Improving a nanobody against Arabidopsis FKBP53

The target is the peptidyl-prolyl cis-trans isomerase FKBP53 from Arabidopsis thaliana.

Target sequence: SQVRTYPNGLIVEELSMGKPNGKRADPGKTVSVRYIGKLQKNGKIFDSNIGKSPFKFRLGIGSVIKGWDVGVNGMRVGDKRKLTIPPSMGYGVKGAGGQIPPNSWLTFDVELINVQLEHHHHHH

Starting nanobody, numbered sequentially rather than by an antibody scheme: QVQLQESGGGLVQAGGSLRLSCAASGSISSSDVVGWYRQAPGKQREFVAISYEGSTLYAGSVKGRFTISRDNAKNTVYLQMNSLEPEDTAVYYCNVYMWTDDYWGQGTQVTVSA

Modelled complex:
Amino acid sequence: SQVRTYPNGLIVEELSMGKPNGKRADPGKTVSVRYIGKLQKNGKIFDSNIGKSPFKFRLGIGSVIKGWDVGVNGMRVGDKRKLTIPPSMGYGVKGAGGQIPPNSWLTFDVELINVQLEHHHHHH
Amino acid sequence: QVQLQESGGGLVQAGGSLRLSCAASGSISSSDVVGWYRQAPGKQREFVAISYEGSTLYAGSVKGRFTISRDNAKNTVYLQMNSLEPEDTAVYYCNVYMWTDDYWGQGTQVTVSA
């Protein structure tokens, strides 16, 4: 598997490949994912949408934590990645929701389920 | 391709316990996400518990009372339900998510009487 490591500590690991010609997650597109998030320190799961509808968000616009905007970019439908996310690209010094302490490193196993164009995307 | 069969449901008095089992027809590994969900009459299906890579997550309403476990050698997932309340009455579903393949059992009824 391929692993990309960034200077700030973000790690993006390709776990498995989906369809070779699958739709690609690019900035500006709405993507749907399934995921499990863990605290890196102890492996404790803090969130997952397994068994629920896929989570939709617009990629590359800051609607999700920075580690996701970088780590999901370039996935094709069916791809699975492991993201290791430093606090600066996660929830920072504040943490979140009682389940994520301050300054937490996170891991996510993420599968890209679908990609769709925004309806305001032009066709020329 | 994988079939799941729940068992262990039934009628129990409030404060009692039940252990649900979910037998899978194929192998389950630590990389697969196993879980329990439930649906009460007239309500949407809700999350109860999942287990993945040695860690668990529980719905707040069941934390401390329910325990998910798994025996990968027997391809079986369990839900130990203690201190049952009438609000736990529902059909309980086993789920195994193999990261492109999503398998659900047919459900087992749990009824908790006051």
């Amino acid at each position: 598997s391929q692993v990309r490591t960034y200077p700030n500590g973000l790690i993006v690991e390709e776990l498995s490949m989906g369809k070779p010609n699958g739709k690609r997650a690019d900035p500006g597109k709405t993507v749907s994912v399934r995921y499990i998030g863990k605290l890196q320190k102890n492996g404790k799961i803090f969130d997952s949408n397994i068994g629920k509808s896929p989570f939709k968000f617009r990629l590359g616009i800051g609607s999700v934590i920075k580690g996701w905007d970088v780590g999901v970019n370039g996935m094709r439908v069916g791809d699975k990645r492991k993201l290791t996310i430093p606090p600066s690209m996660g929830y920072g010094v504040k943490g979140a929701g009682g389940q994520i302490p301050p300054n937490s490193w996170l891991t996510f196993d993420v599968e890209l389920i679908n990609v769709q164009l925004e309806h305001h995307h032009h066709h020329h | 391709q994988v079939q799941l069969q729940e068992s262990g449901g039934g009628l129990v008095q409030a404060g009692g316990s039940l252990r649900l089992s979910c037998a899978a027809s194929g192998s389950i590994s630590s990389s697969d996400v196993v879980g329990w969900y439930r649906q009460a009459p007239g309500k949407q299906r809700e999350f109860v518990a999942i287990s993945y890579e040695g860690s668990t997550l529980y719905a707040g309403s069941v934390k401390g009372r329910f325990t998910i476990s798994r025996d990968n050698a027997k391809n079986t997932v369990y839900l130990q339900m203690n201190s049952l309340e009438p609000e736990d009455t529902a059909v309980y579903y086993c789920n195994v998510y193999m990261w492109t393949d999503d398998y659900w059992g047919q459900g087992t009824q749990v009824t908790v009487s006051a």

Every structure and binding outcome here is a computed prediction, with no laboratory measurement behind it.

What happens when the starting nanobody takes V to F at position 33, in CDR1, and L to M at position 57, in CDR2?

Prediction: Computed binding goes down sharply. In the starting design, V33 rests against the target's I36 and I50, while L57 lies against its I45 and D47. The variant cannot be placed reliably on the target, so its contacts are unknown, and either substitution could be responsible.

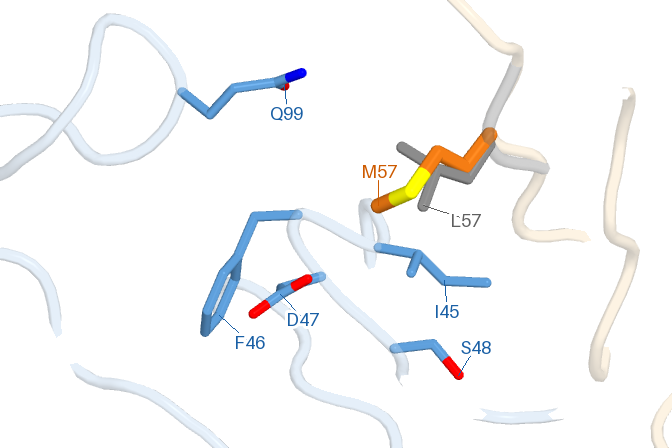
L to M at position 57, overlaid on the earlier pose, with the old side chain gray, the new one orange and target residues including I45, F46 and D47 blue. Each close-up shows one of several predicted models, with close polar atoms joined by dashes; the description keeps to bonds found in a majority of the models.

How does the starting design fare with two aromatics in CDR2, E to Y at position 53 and L to F at position 57?

Prediction: It ranks far worse. The binder's E53 forms a salt bridge with target K38, though it also sits near the like-charged target D109. Tyrosine cannot keep that bridge, but without a dependable model of the complex, its effect cannot be separated from that of phenylalanine.

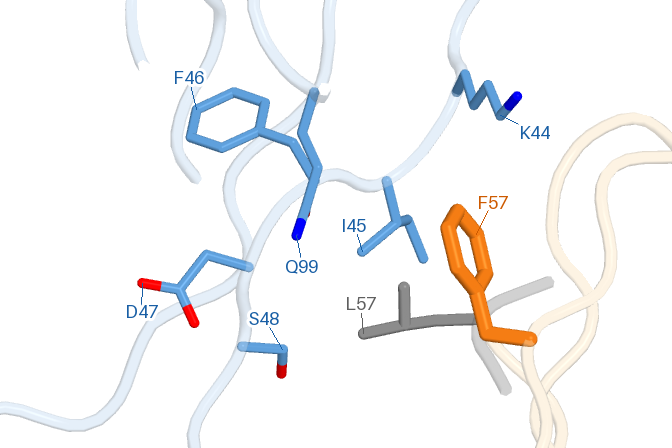
L to F at position 57, beside target residues including I45, F46 and D47.

What if CDR3 changes, with Y to E at position 97 and T to N at position 100?

Prediction: The pair is predicted to weaken binding greatly. The binder's Y97 leans on target R34 and I50 and hydrogen bonds to target E111, which binder T100 only grazes. No trustworthy pose emerges. Plausibly, glutamate both gives up the ring's packing and repels E111, though asparagine may contribute.

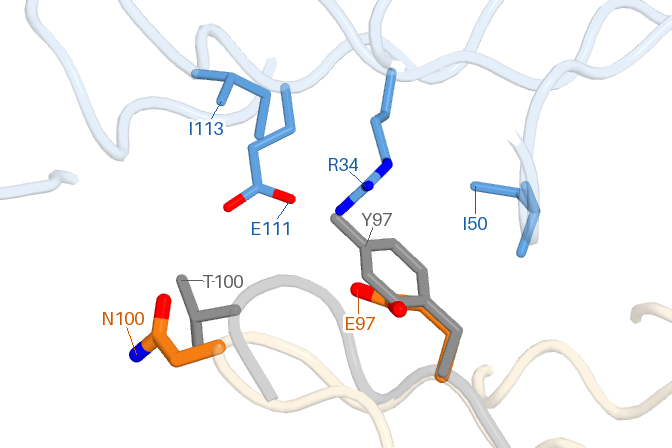
Y to E at position 97 and T to N at position 100, overlaid on the earlier pose near target R34, I50, E111 and I113.

What comes of pairing V to F at position 33 with T to H at position 56, in CDR2?

Prediction: Computed binding falls steeply. The binder's T56 only brushes target I45, whereas V33 sits against target I36 and I50. The new contacts are uncertain, but both variants carrying F33 fare badly, suggesting that a ring is too bulky beside those isoleucines.

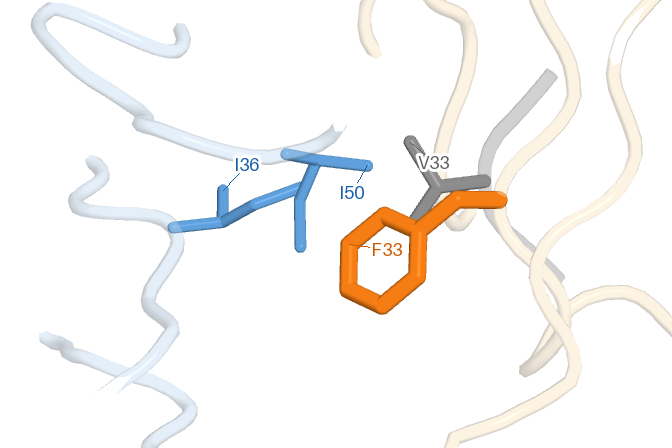
V to F at position 33, with target I36 and I50.

Does I to L at position 50, in the binder's CDR2, make a difference?

Prediction: The variant ranks better and becomes the running best. Isoleucine makes only glancing contact with target S48; leucine keeps that and lightly reaches target I45. Meanwhile, binder S55 loses its hydrogen bond to the I45 backbone. These small shifts do not clearly explain the gain.

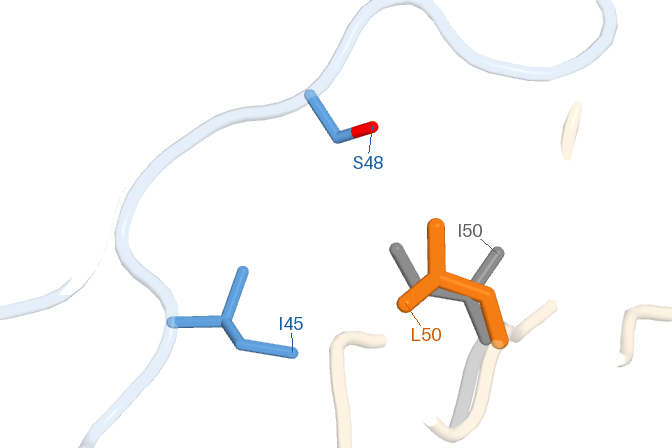
I to L at binder position 50, with target I45 and S48.

With L50 carried forward, what follows from T to D at position 56 and L to F at position 57?

Prediction: Computed binding is about level, and the running best stays. Aspartate gives up threonine's faint contact with target I45. Phenylalanine keeps leucine's contacts with target I45 and D47 and adds target F46, while binder S55 regains its bond to the I45 backbone. A ring can therefore fit at 57, at least in this company, but added contacts need not bring a gain.

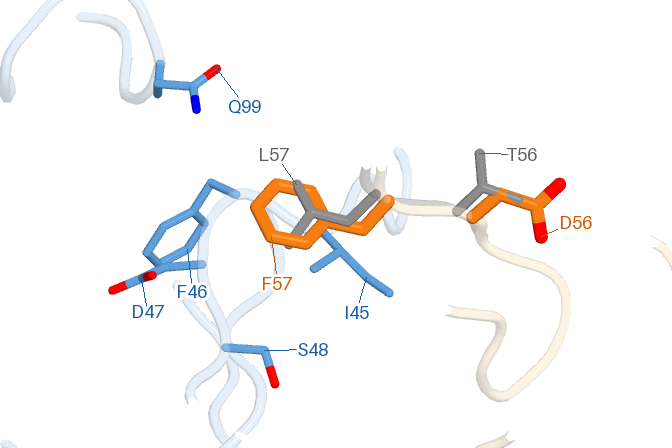
L to F at position 57 and T to D at position 56, near target residues including I45, F46 and D47.

Where does E to Y at position 53 lead when combined with L to H at position 57?

Prediction: This variant ranks far below the running best, and its placement is unreliable. It removes the charge that pairs with target K38 and puts a more polar group where leucine meets target I45. Both variants with Y53 do poorly, which casts suspicion on tyrosine without isolating it.

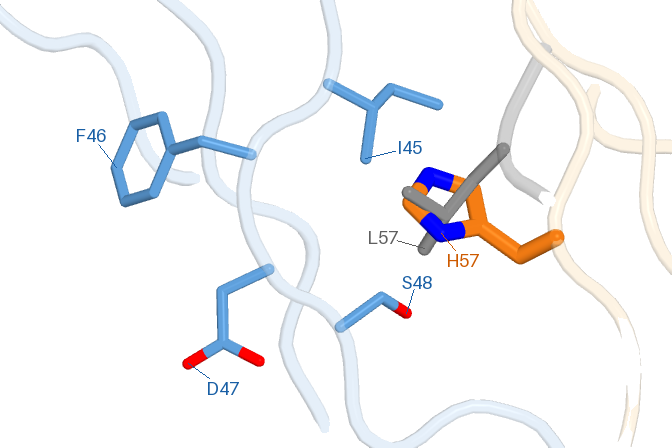
L to H at position 57, with target I45, F46, D47 and S48.

What does T to L at position 56 do alone?

Prediction: Computed binding goes down. Leucine, like threonine, merely skims target I45, and the neighboring binder L57 loses its contact with target D47. The added hydrophobic surface apparently finds nothing to cover and may disturb its neighbor.

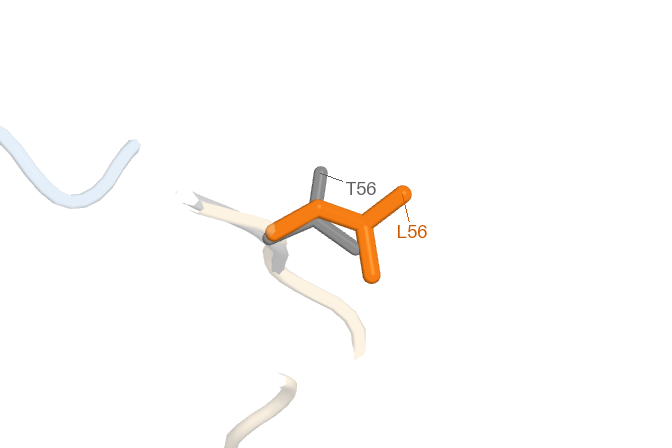
T to L at position 56, with no target residue near enough to draw.

How about E to Q at position 53 together with D to G at position 102, in CDR3?

Prediction: The pair is predicted to strengthen binding, and both substitutions join the running best. Glutamine trades the salt bridge with target K38 for a hydrogen bond and removes a negative charge beside target D109. Position 102 has no lasting target contact before or after, but binder T100 gains a hydrogen bond to target E111. Charge relief or a more flexible CDR3 could be at work; this variant cannot distinguish them.

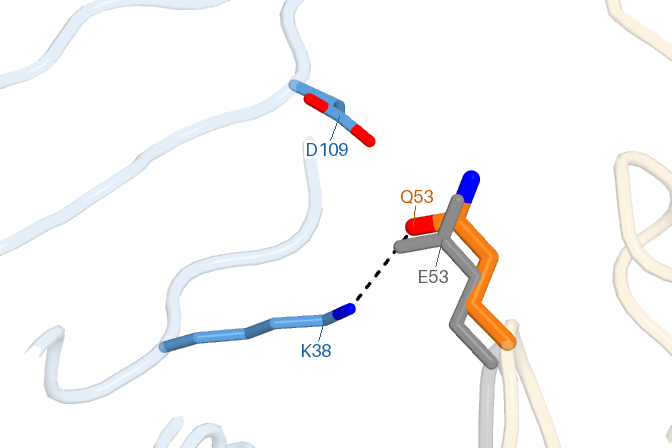
E to Q at position 53, with target K38 and D109.

How does this running best respond to L to Y at position 57?

Prediction: It ranks much worse. Leucine's contacts with target I45 and D47 give way to a complex that cannot be modelled with confidence. Since phenylalanine is tolerated alongside binder D56, ring size alone is a poor explanation; the hydroxyl or the different surrounding sequence may matter.

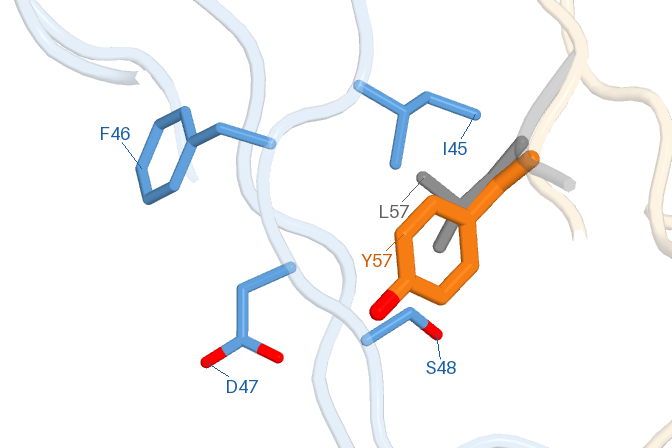
L to Y at position 57, with target I45, F46, D47 and S48.

And what of L to I at position 57?

Prediction: Computed binding drops a long way, and no reliable pose is found. Isoleucine matches leucine in size and is similarly hydrophobic, but branches nearer the backbone. The fit against target I45 and D47, or the local shape of CDR2, seems sensitive to that geometry.

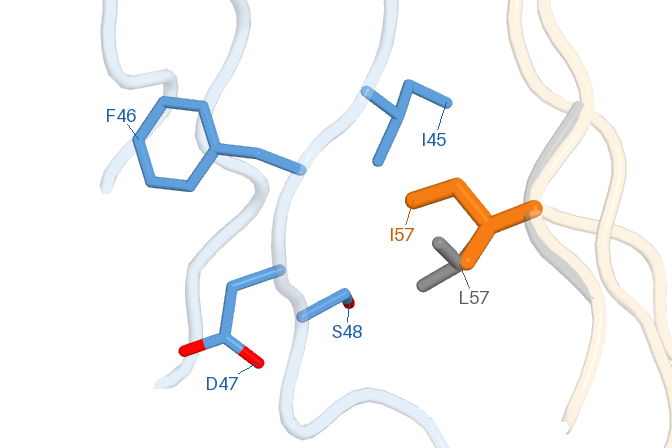
L to I at position 57, overlaid on the earlier pose beside target I45, F46, D47 and S48.

What is the effect of T to G at position 100, in CDR3?

Prediction: Computed binding goes up, and G100 enters the running best. Threonine hydrogen bonds to target E111 through both backbone and side chain; glycine retains only the backbone bond. The contacts do not account for the improvement, though glycine may let the loop adopt a less strained shape.

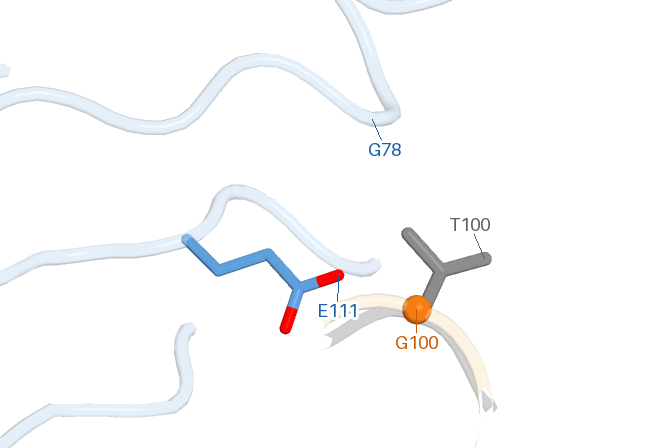
T to G at position 100, with target G78 and E111.

What results from L to S at position 50 and Y to E at position 52, both in CDR2?

Prediction: Binding is predicted to weaken severely. The binder's L50 lightly meets target I45 and S48, while Y52 lies against target I36, K38 and D109 and hydrogen bonds to D109. The variant has no credible pose. Replacing that ring with an acid near D109 is a likely cause, although serine may share the blame.

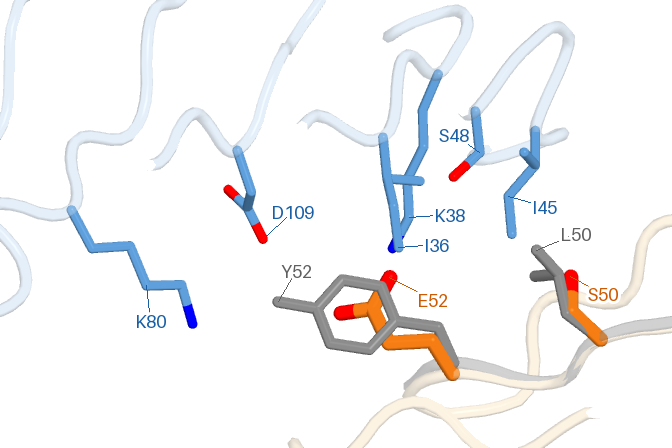
Y to E at position 52 and L to S at position 50, overlaid on the earlier pose near target residues including I36, K38, S48 and D109.

How do N to Y at position 95 and W to D at position 99 play out in CDR3?

Prediction: The variant ranks far worse. Tyrosine turns asparagine's faint contact with target I50 and G51 into real packing. However, tryptophan spans target I36, I50, K80, D109 and E111, and aspartate holds none of them. Binder S55 recovers its bond to the target I45 backbone, but V33 loses target I36, G100 loses its bond to target E111, and W104 loses target G51. Removing tryptophan probably outweighs the local gains.

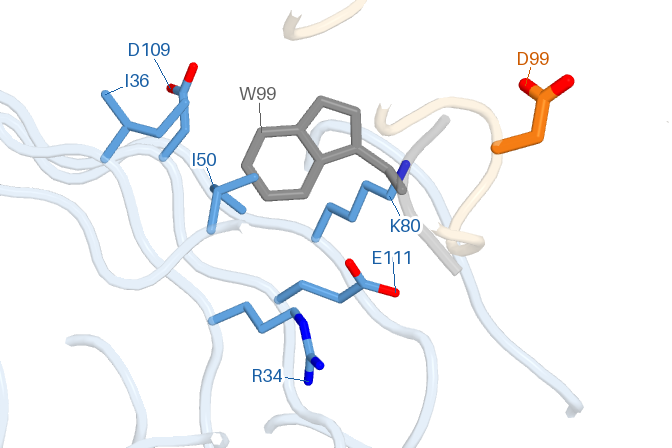
W to D at position 99, with target R34, I36, I50, K80, D109 and E111.

How does Y to F at position 97 compare with the running best?

Prediction: It is predicted to weaken binding by a wide margin. Phenylalanine still lies against target R34 and I50, but cannot form tyrosine's hydrogen bond to target E111. Since the two side chains differ only by a hydroxyl, that bond appears to be an important anchor.

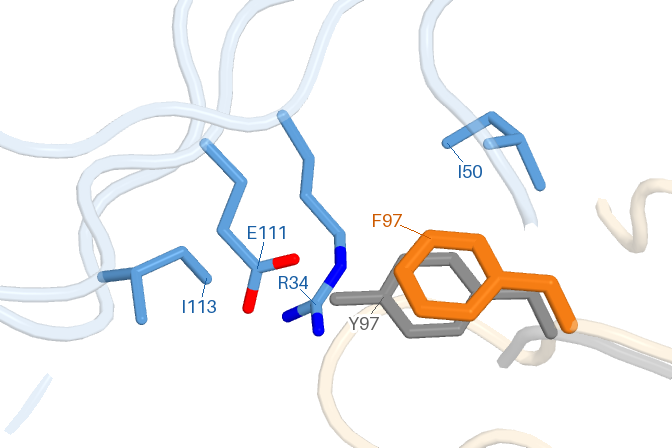
Y to F at position 97, with target R34, I50, E111 and I113.

What does W to L at position 99 do by itself?

Prediction: Computed binding goes down heavily, leaving no dependable pose. Here the loss belongs to position 99 alone. Hydrophobic character seems insufficient: the broad indole is probably needed to reach from target I36 and I50 across to K80, D109 and E111.

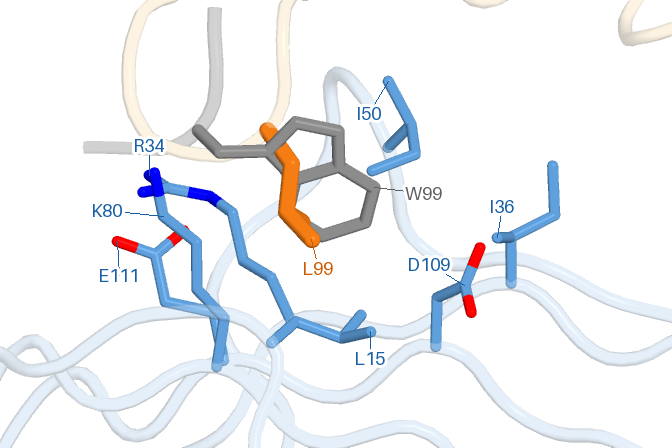
W to L at position 99, near target residues including I36, I50, K80, D109 and E111.

What happens with Q to E at position 53, which restores the starting residue?

Prediction: The variant ranks about the same, and the running best keeps Q53. Glutamate exchanges the hydrogen bond to target K38 for a salt bridge, but again places a negative charge near target D109, and the two effects may cancel. This suggests that the earlier paired gain owes more to G102 than to Q53, though G102 is never tested alone.

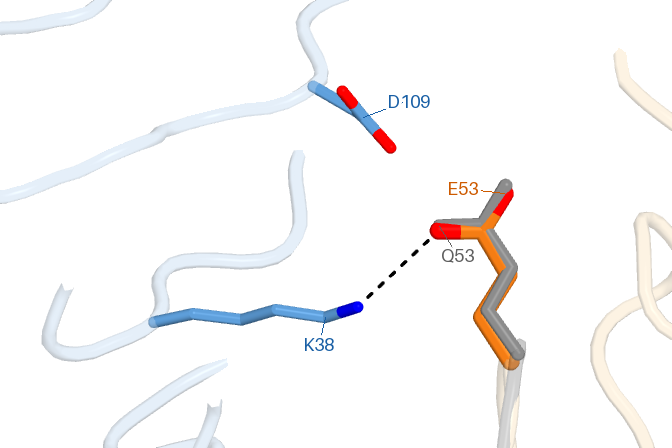
Q to E at position 53, with target K38 and D109.

The overall best design carries I to L at position 50, E to Q at position 53, T to G at position 100 and D to G at position 102. It ranks far better than the starting nanobody, and its interface is modelled with confidence.

Final sequence: QVQLQESGGGLVQAGGSLRLSCAASGSISSSDVVGWYRQAPGKQREFVALSYQGSTLYAGSVKGRFTISRDNAKNTVYLQMNSLEPEDTAVYYCNVYMWGDGYWGQGTQVTVSA

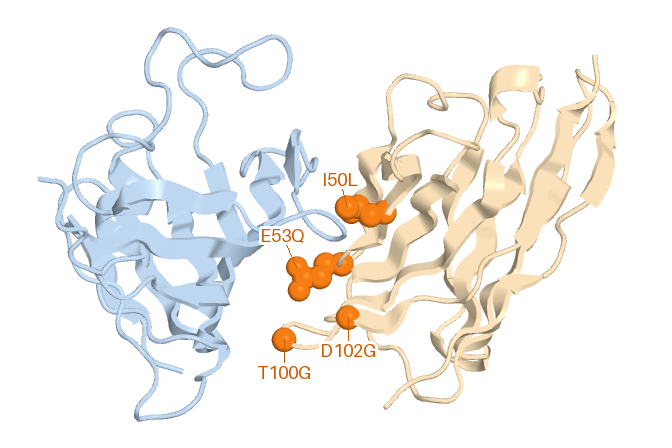
The whole final complex, with the target pale blue, the binder pale orange and the side chains that differ from the start as orange spheres.

Against this target, the predictions favor an interface built on three aromatic binder residues. Position 99 calls for tryptophan, covering target I36 and I50 and the charged residues beside them. Position 97 calls for tyrosine, whose hydroxyl reaches target E111. Tyrosine also suits position 52, against target I36, K38 and D109, though that evidence comes from a paired substitution. Around them, the models favor a compact valine at 33, leucine at 50 and 57, and either glutamine or glutamate at 53 to meet target K38. Glycine is favored at 100 and probably at 102, perhaps for the shape it allows CDR3. The binder's framework residues Y37, F47 and W104 meet the target loop from I50 to K52, and its S55 bonds to the target G43 backbone, but no variant tests these positions.

The predictions argue against shrinking W99, removing the hydroxyl of Y97, placing leucine at 56, or using isoleucine or tyrosine at 57. Less directly, the paired substitutions warn against phenylalanine at 33, tyrosine at 53, and acidic side chains at 52, 97 or 99, where they would sit near the target's D109 or E111.